Student: How does a small helical binder hold a site made mostly of loops, where oily side chains lie among charged ones and exposed backbone? The target is a thioredoxin-dependent peroxiredoxin from Deinococcus.

Target sequence: MALHVGDPAPPFSATSDQGQTLDLEALRGKWVLLFFYPKAGSRGCSVEARGFETLLPDFERLNTQVIGISTDTEAHQAKFRQGCTLHFPLIPDSDKKICTKYGVLGLLSVLTGQADRQTFLIDPEGKVARHWRFVNPFSHASEVLEQLQRLTGYTETRESQS

Starting binder, 81 residues: SEQEAKDAIDIFIDVIEQAVVLAEGPEDQEEEVDEVEKIPLSMLNELPETELVKFFKKILKILMKIVKIIKKIKRILRKLQ

Folding the sequences together gives this model.
Amino acid sequence: MALHVGDPAPPFSATSDQGQTLDLEALRGKWVLLFFYPKAGSRGCSVEARGFETLLPDFERLNTQVIGISTDTEAHQAKFRQGCTLHFPLIPDSDKKICTKYGVLGLLSVLTGQADRQTFLIDPEGKVARHWRFVNPFSHASEVLEQLQRLTGYTETRESQS
Amino acid sequence: SEQEAKDAIDIFIDVIEQAVVLAEGPEDQEEEVDEVEKIPLSMLNELPETELVKFFKKILKILMKIVKIIKKIKRILRKLQ
């Protein structure tokens, strides 16, 4: 079943590749940027993750937790983190529980065990604010940041100009 | 160079995988396919414009036509139920 803008984001609690507990309900009050990727270490996934890393300070200034998720094992996620020098959490969803809840396992998952490349922006109330079903890994982090800035900065810009 | 070719092939595999996802998804909208086709093309546009990348862009156009045909066939089959 597809998630729509305004729907409650499916809850989850998981341990990151670095042992951090991530509980979506505990993140209320923050934006959550949840990006799913097919294979840790692939060219497209590395480009995408480095884009989020480059912009990580901007996401943090906008009160946003960036989280990467794939069905890769903890060991593969840790290797991916090291290879790209990443500072946001990566979730090894090897039992596919989170990927199933978010509906990112399609026909390719039957053959590969991999999630589709999709991204969800979750607002501070835990509702889906934006869903990207198709992702250009070269420009995605910038596109997400622009959308986030519009959702948060539009109100600030209007106040300062009036 | 050999690294440029490896990067292009890896990115094109990603493009093919996204086309498969699109073909298996909702069957009802040719317009969605046209809009989504822009994403794989923009990915190829990020690579150096080698003869290999030009070839991949031509293959992408054919691939998207096939996806549209698959979606039309799926829509027809759904109506026959």

Tutor: It has to cover the oily patches while giving nearby polar groups partners to replace the water they lose. The structures and outcomes here all come from a prediction model, with no measurements of binding behind them.

At the start, the binder's helix 1 runs past the target's R43, R117 and L108, while helix 2 lies along the target's stretch from F134 to F138. Each variant is compared with the parent, meaning the best design so far.

Student: What does G to S at position 25 do?

Tutor: The predicted effect is large and positive, so this variant becomes the parent. In the loop after helix 1, the binder's G25 has no lasting contact, whereas serine grazes the target's R133 and F134. Meanwhile, the binder's S42 loses its hydrogen bond to the target's N136. These contacts hardly explain so large a gain; serine may help by making the loop less flexible.

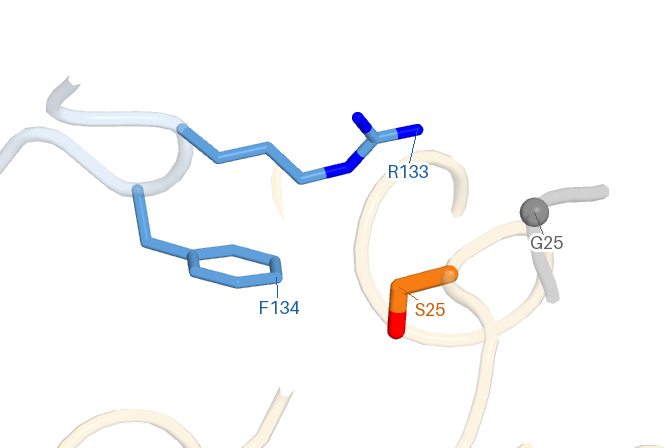
G to S at position 25 beside the target's R133 and F134, with the old side chain gray, the new one orange and target residues blue. In every panel, a dashed line is a polar contact in that particular model; a bond that most other predictions lack is treated as absent in the text.

Student: And I to V at position 11?

Tutor: That has a negative predicted effect, and the parent stays. Both side chains reach from helix 1 to the target's R43 and F138. Valine is one carbon smaller, so it probably fills the space between the arginine's stalk and the aromatic ring less completely.

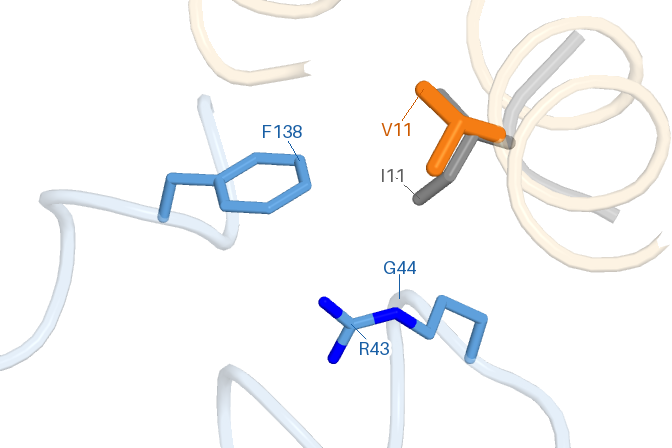
I to V at position 11, with the target's R43, G44 and F138.

Student: What about E to S at position 46?

Tutor: The predicted effect is negative, so the binder keeps E46. This helix 2 residue rests against the target's F138, and serine does too. Glutamate's longer chain may cover more of the ring, and it also suits a helix better.

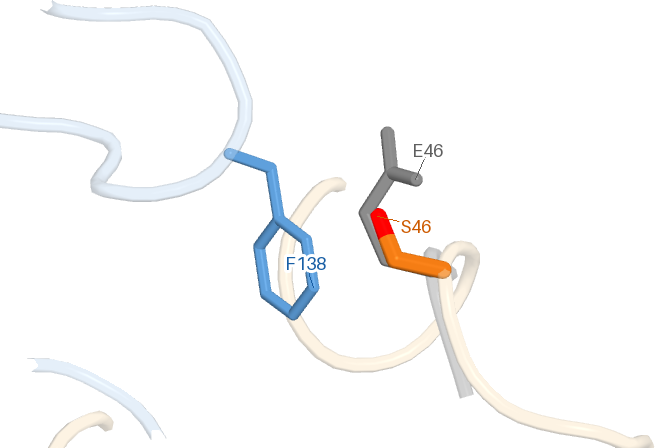
E to S at position 46, with the target's F138.

Student: Suppose we combine S to A at position 42 with M to L at position 43.

Tutor: The pair is dropped, with a large negative predicted effect. In the parent's helix 2, S42 brushes the target's N136 and M43 lies against its P137 and F138. The variant cannot be placed on the target with confidence. Losing a hydroxyl or swapping a flexible chain for a branched one could each hurt, but their shares are unknown.

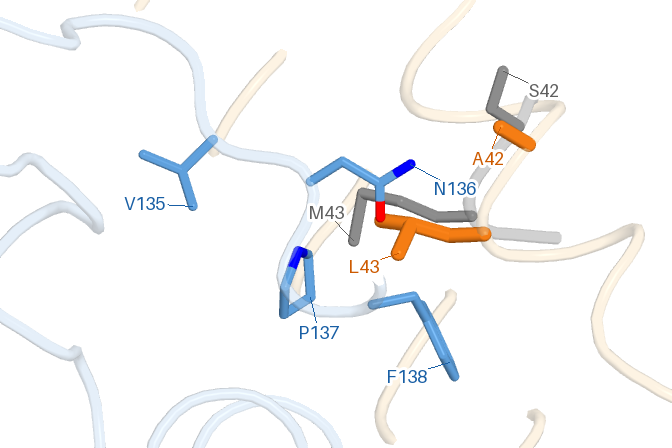
S to A at position 42 and M to L at position 43, laid onto the parent's pose beside the target's N136, P137 and F138.

Student: How about I to A at position 11 with L to V at position 22?

Tutor: The predicted effect is strongly negative, and neither is kept. In helix 1 of the parent, I11 meets the target's R43 and F138, and L22 meets its F134. The variant has no reliable placement. Both edits shrink oily side chains, plausibly loosening both ends of the contact, though neither can be blamed alone.

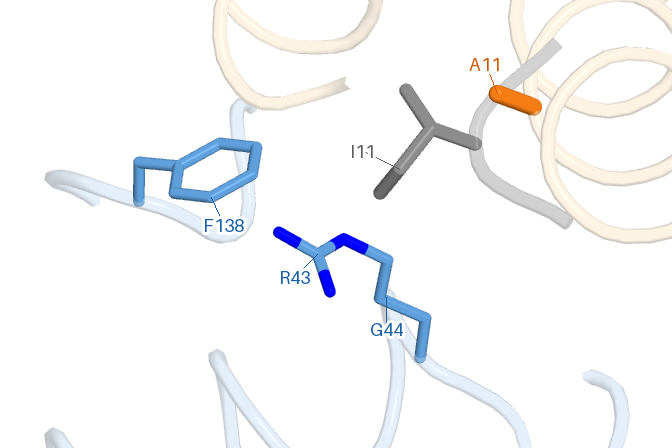
I to A at position 11, with the target's R43, G44 and F138.

Student: What happens with D to W at position 14 and S to T at position 42?

Tutor: A large negative effect is predicted, leaving the parent in place. The binder's D14, in helix 1, forms a salt bridge with the target's R117, while S42 lightly touches the target's N136. No dependable arrangement emerges for the variant. Tryptophan removes the charge pairing and adds much bulk, making it the likelier cause, but threonine may contribute.

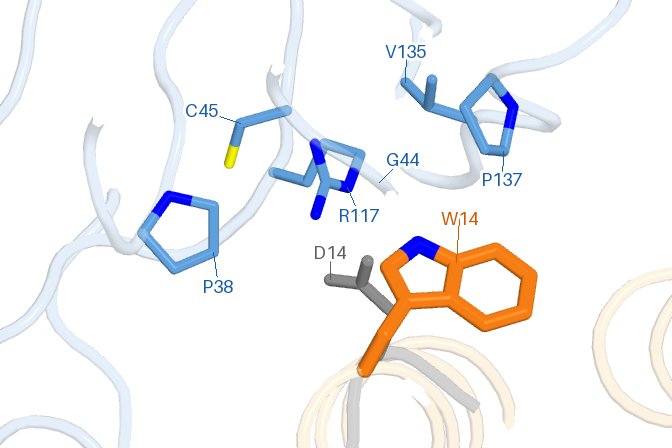
D to W at position 14, with target residues including P38, R117, V135 and P137.

Student: And E to V at position 24 together with V to W at position 36?

Tutor: Their predicted effect is negative, so both are set aside. At the end of helix 1, E24 touches the target's L107 and hydrogen bonds to its backbone, though it sits near the similarly charged D116. Valine makes no persistent contact. In helix 2, tryptophan meets the target's F134 just as V36 does, and the binder's S42 regains its bond to N136. The lost backbone bond may outweigh any relief from repulsion, or tryptophan may fit poorly.

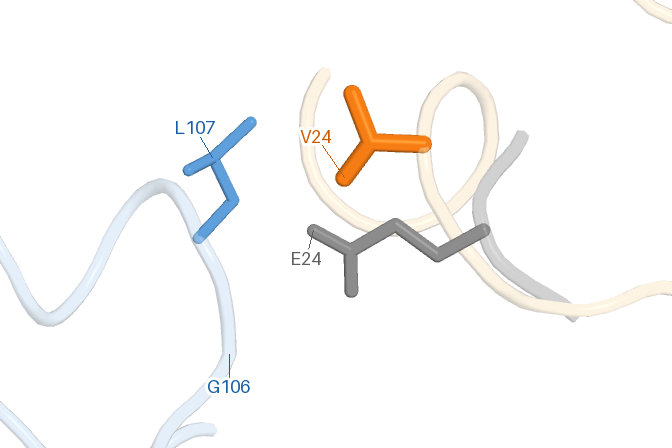
E to V at position 24, with the target's G106 and L107.

Student: What does Y do in place of I at position 11?

Tutor: Its predicted effect is large and negative, and I11 stays. Isoleucine nestles against the target's R43 and F138, but with tyrosine the model finds no trustworthy pose. Since smaller valine also loses ground, I infer a closely fitted space that a broad ring overfills.

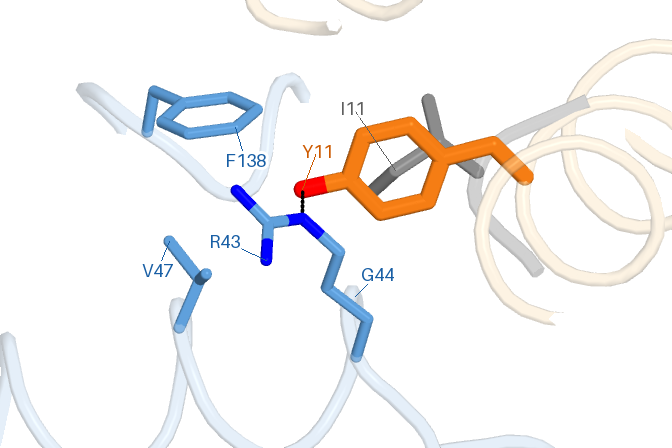
I to Y at position 11, with the target's R43, G44, V47 and F138.

Student: What about E to R at position 17?

Tutor: The predicted effect is positive, giving a new parent. From helix 1, E17 touches the target's L108. Arginine keeps that contact, extends to the target's P38 and D116, and hydrogen bonds to Q114. Its length and positive charge probably suit the acidic D116 better. Elsewhere, the binder's S25 and S42 gain hydrogen bonds to the target's R133 and N136, respectively.

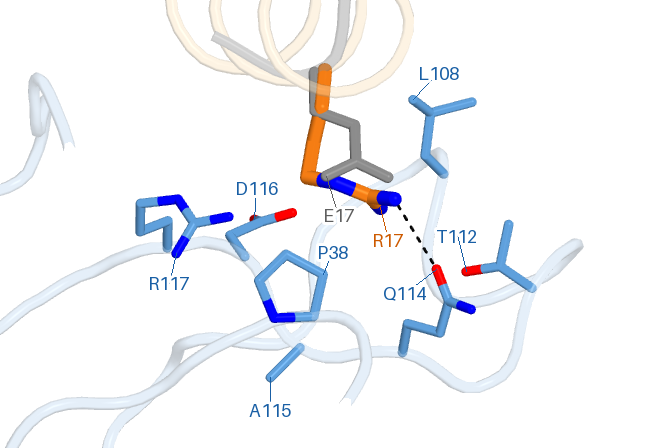
E to R at position 17, with target residues including P38, L108, Q114 and D116.

Student: How does I to L at position 39 fare with L to Q at position 47?

Tutor: This pair has a negative predicted effect and is not retained. In helix 2, leucine adds the target's V135 to isoleucine's contacts with F134 and N136. In the following loop, L47 skims the target's F138, and glutamine skims R43 as well. However, the binder loses the salt bridge from D7 to R43 and the hydrogen bond from S25 to R133, which may cost more than the new contacts supply.

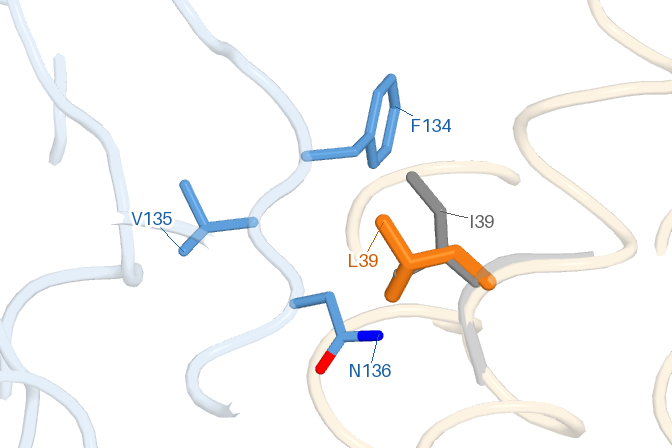
I to L at position 39, from the paired edit, with the target's F134, V135 and N136.

Student: And I to L at position 39 alone?

Tutor: The predicted effect is again negative, so the parent is unchanged. Leucine still adds the target's V135, but the binder's S25 loses its bond to R133, and its M43 leaves N136. The different branching may nudge this parent out of position, without any help from the edit at 47.

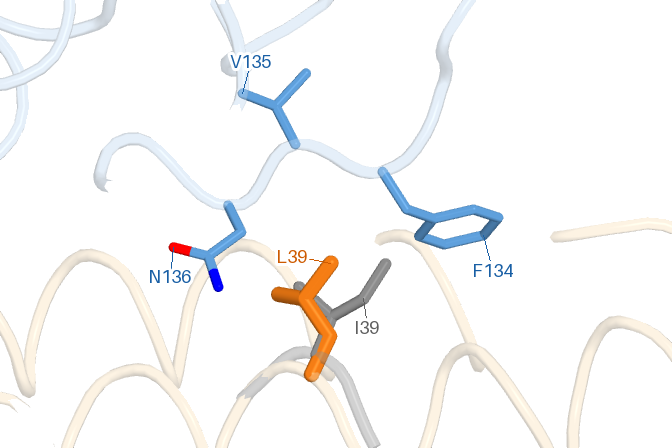
I to L at position 39 alone, with the target's F134, V135 and N136.

Student: What comes of V to R at position 21 with E to Q at position 46?

Tutor: Together they give a positive predicted effect and become the parent. In helix 1, V21 lies against the target's D116 and F134. Arginine preserves both contacts, adding a salt bridge to D116 and a hydrogen bond to the backbone of R133. Glutamine at 46 meets the target's F138 as glutamate does. The binder's I39 also reaches V135, and its M43 shifts from N136 to F138. Giving the aspartate an opposite charge looks useful, but this pair cannot separate the edits.

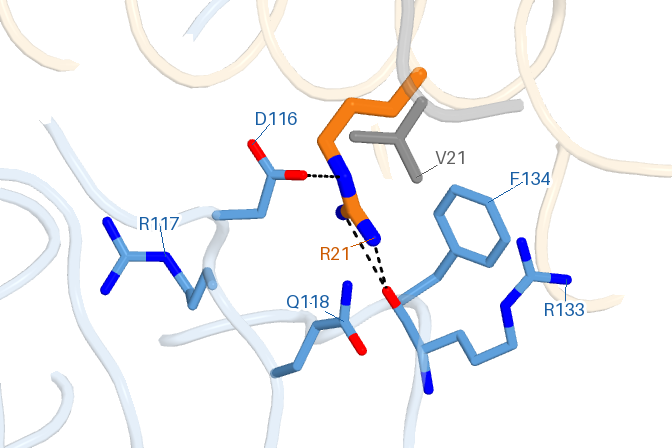
V to R at position 21, with target residues including D116, R133 and F134.

Student: Suppose I to L at position 39 comes with P to L at position 40.

Tutor: The predicted effect is positive, and both carry into a new parent. The binder's L39 touches the same target residues as I39: F134, V135 and N136. Neither proline nor leucine at 40 holds a contact. The binder's M43 returns from F138 to N136, and its R21 loses the backbone bond to R133 and sits near that residue's positive charge.

The contacts do not explain the gain. Removing proline may regularize helix 2 and let L39 fit, but the parent has also changed since L39 was tried alone, so the credit remains uncertain.

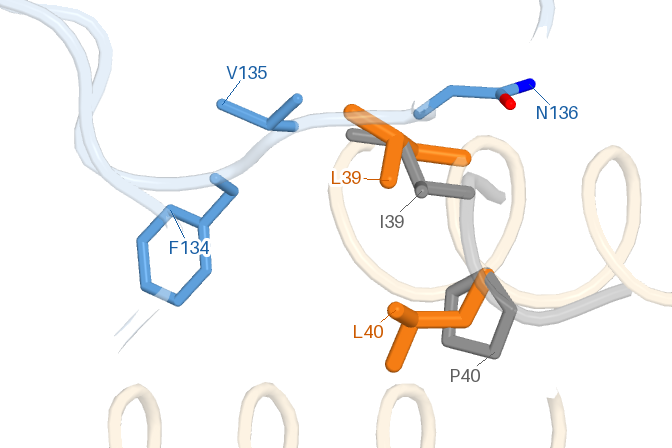
I to L at position 39 and P to L at position 40, with the target's F134, V135 and N136.

Student: What about Q to E at position 46?

Tutor: The predicted effect is neutral, and the parent keeps Q46. Both side chains lie against the target's F138, suggesting that length matters more than charge here. It also hints that the binder's R21 drove the earlier paired gain.

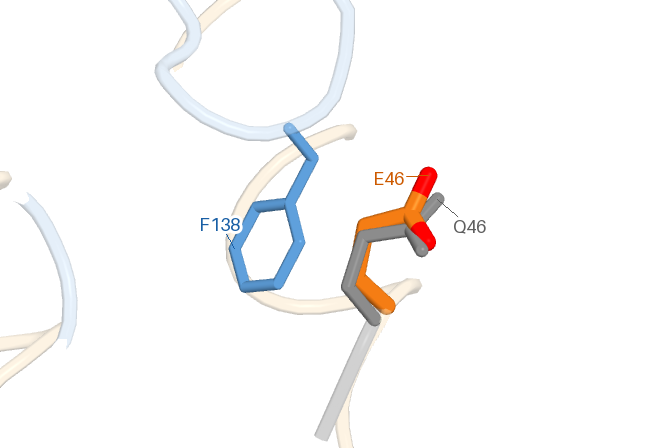
Q to E at position 46, with the target's F138.

Student: And Q to E at position 46 with L to Q at position 47?

Tutor: Essentially no change is predicted, so the parent stands. The binder's position 46 still meets the target's F138, while leucine and glutamine at 47 both only graze it. So marginal a contact apparently needs no oily side chain.

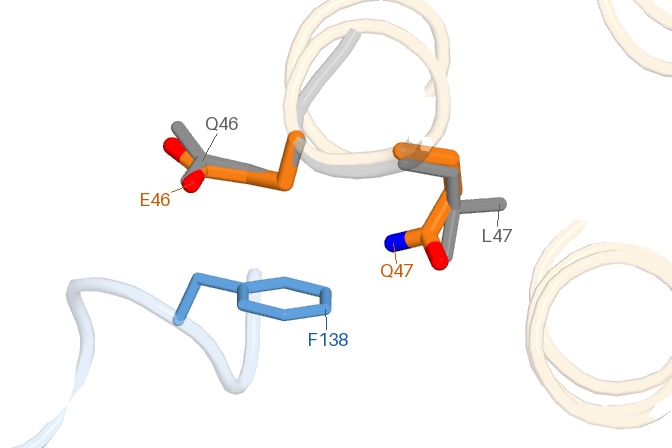
Q to E at position 46 and L to Q at position 47, with the target's F138.

Student: How about Q to E at position 46 with I to Q at position 59?

Tutor: Here the predicted effect is negligible, and neither is adopted. The contact with the target's F138 persists, and position 59, in helix 3, has no regular target contact with either side chain. The binder's E24 gains a contact with the target's G106, and its R21 no longer sits near R133's charge, without evident benefit.

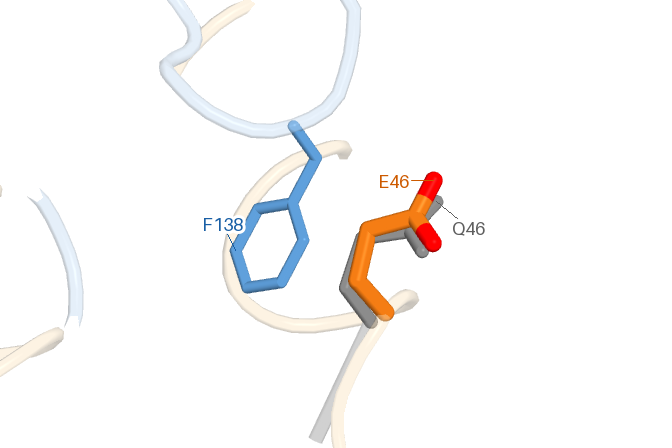
Q to E at position 46, from the variant also edited at 59, with the target's F138.

Student: Which design comes out best overall?

Tutor: The current parent, carrying R17, R21, S25, L39, L40 and Q46. Its predicted advantage over the start is large, and its interface is modelled with confidence.

Final sequence: SEQEAKDAIDIFIDVIRQAVRLAESPEDQEEEVDEVEKLLLSMLNQLPETELVKFFKKILKILMKIVKIIKKIKRILRKLQ

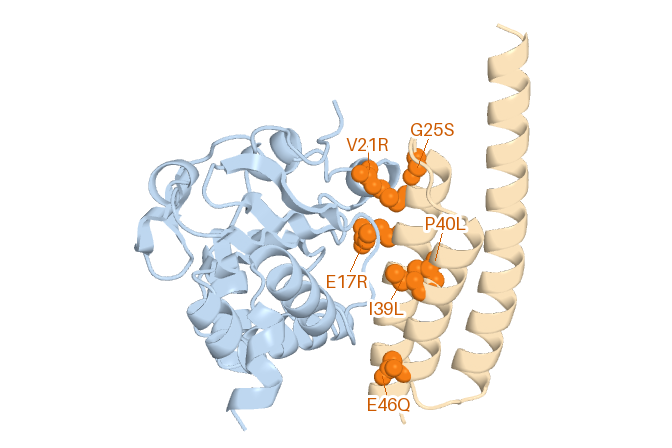
The whole final complex, with the target pale blue, the binder pale orange and side chains that differ from the start as orange spheres.

Student: So what does this target want from a binder?

Tutor: The predictions favor matched charges along helix 1: D7 and D14 facing the target's R43 and R117, and arginines at 17 and 21 near its D116. The binder's D10, Q18 and E24 supply hydrogen bonds to target backbone, while small polar residues at 25 and 42 meet the target's R133 and N136.

They also favor fitted oily contacts: isoleucine at 11 against the target's R43 and F138, and the binder's L22, V36, L39 and M43 along the stretch from F134 to P137. Position 46 does best with glutamine or glutamate against F138, and leucine at 39 is favored only in the design that also has leucine at 40.

They disfavor shrinking or enlarging position 11, serine at 46 and glycine at 25. On the less certain evidence of paired edits, they also caution against removing the acids at 14 and 24 or changing 42 and 43 together.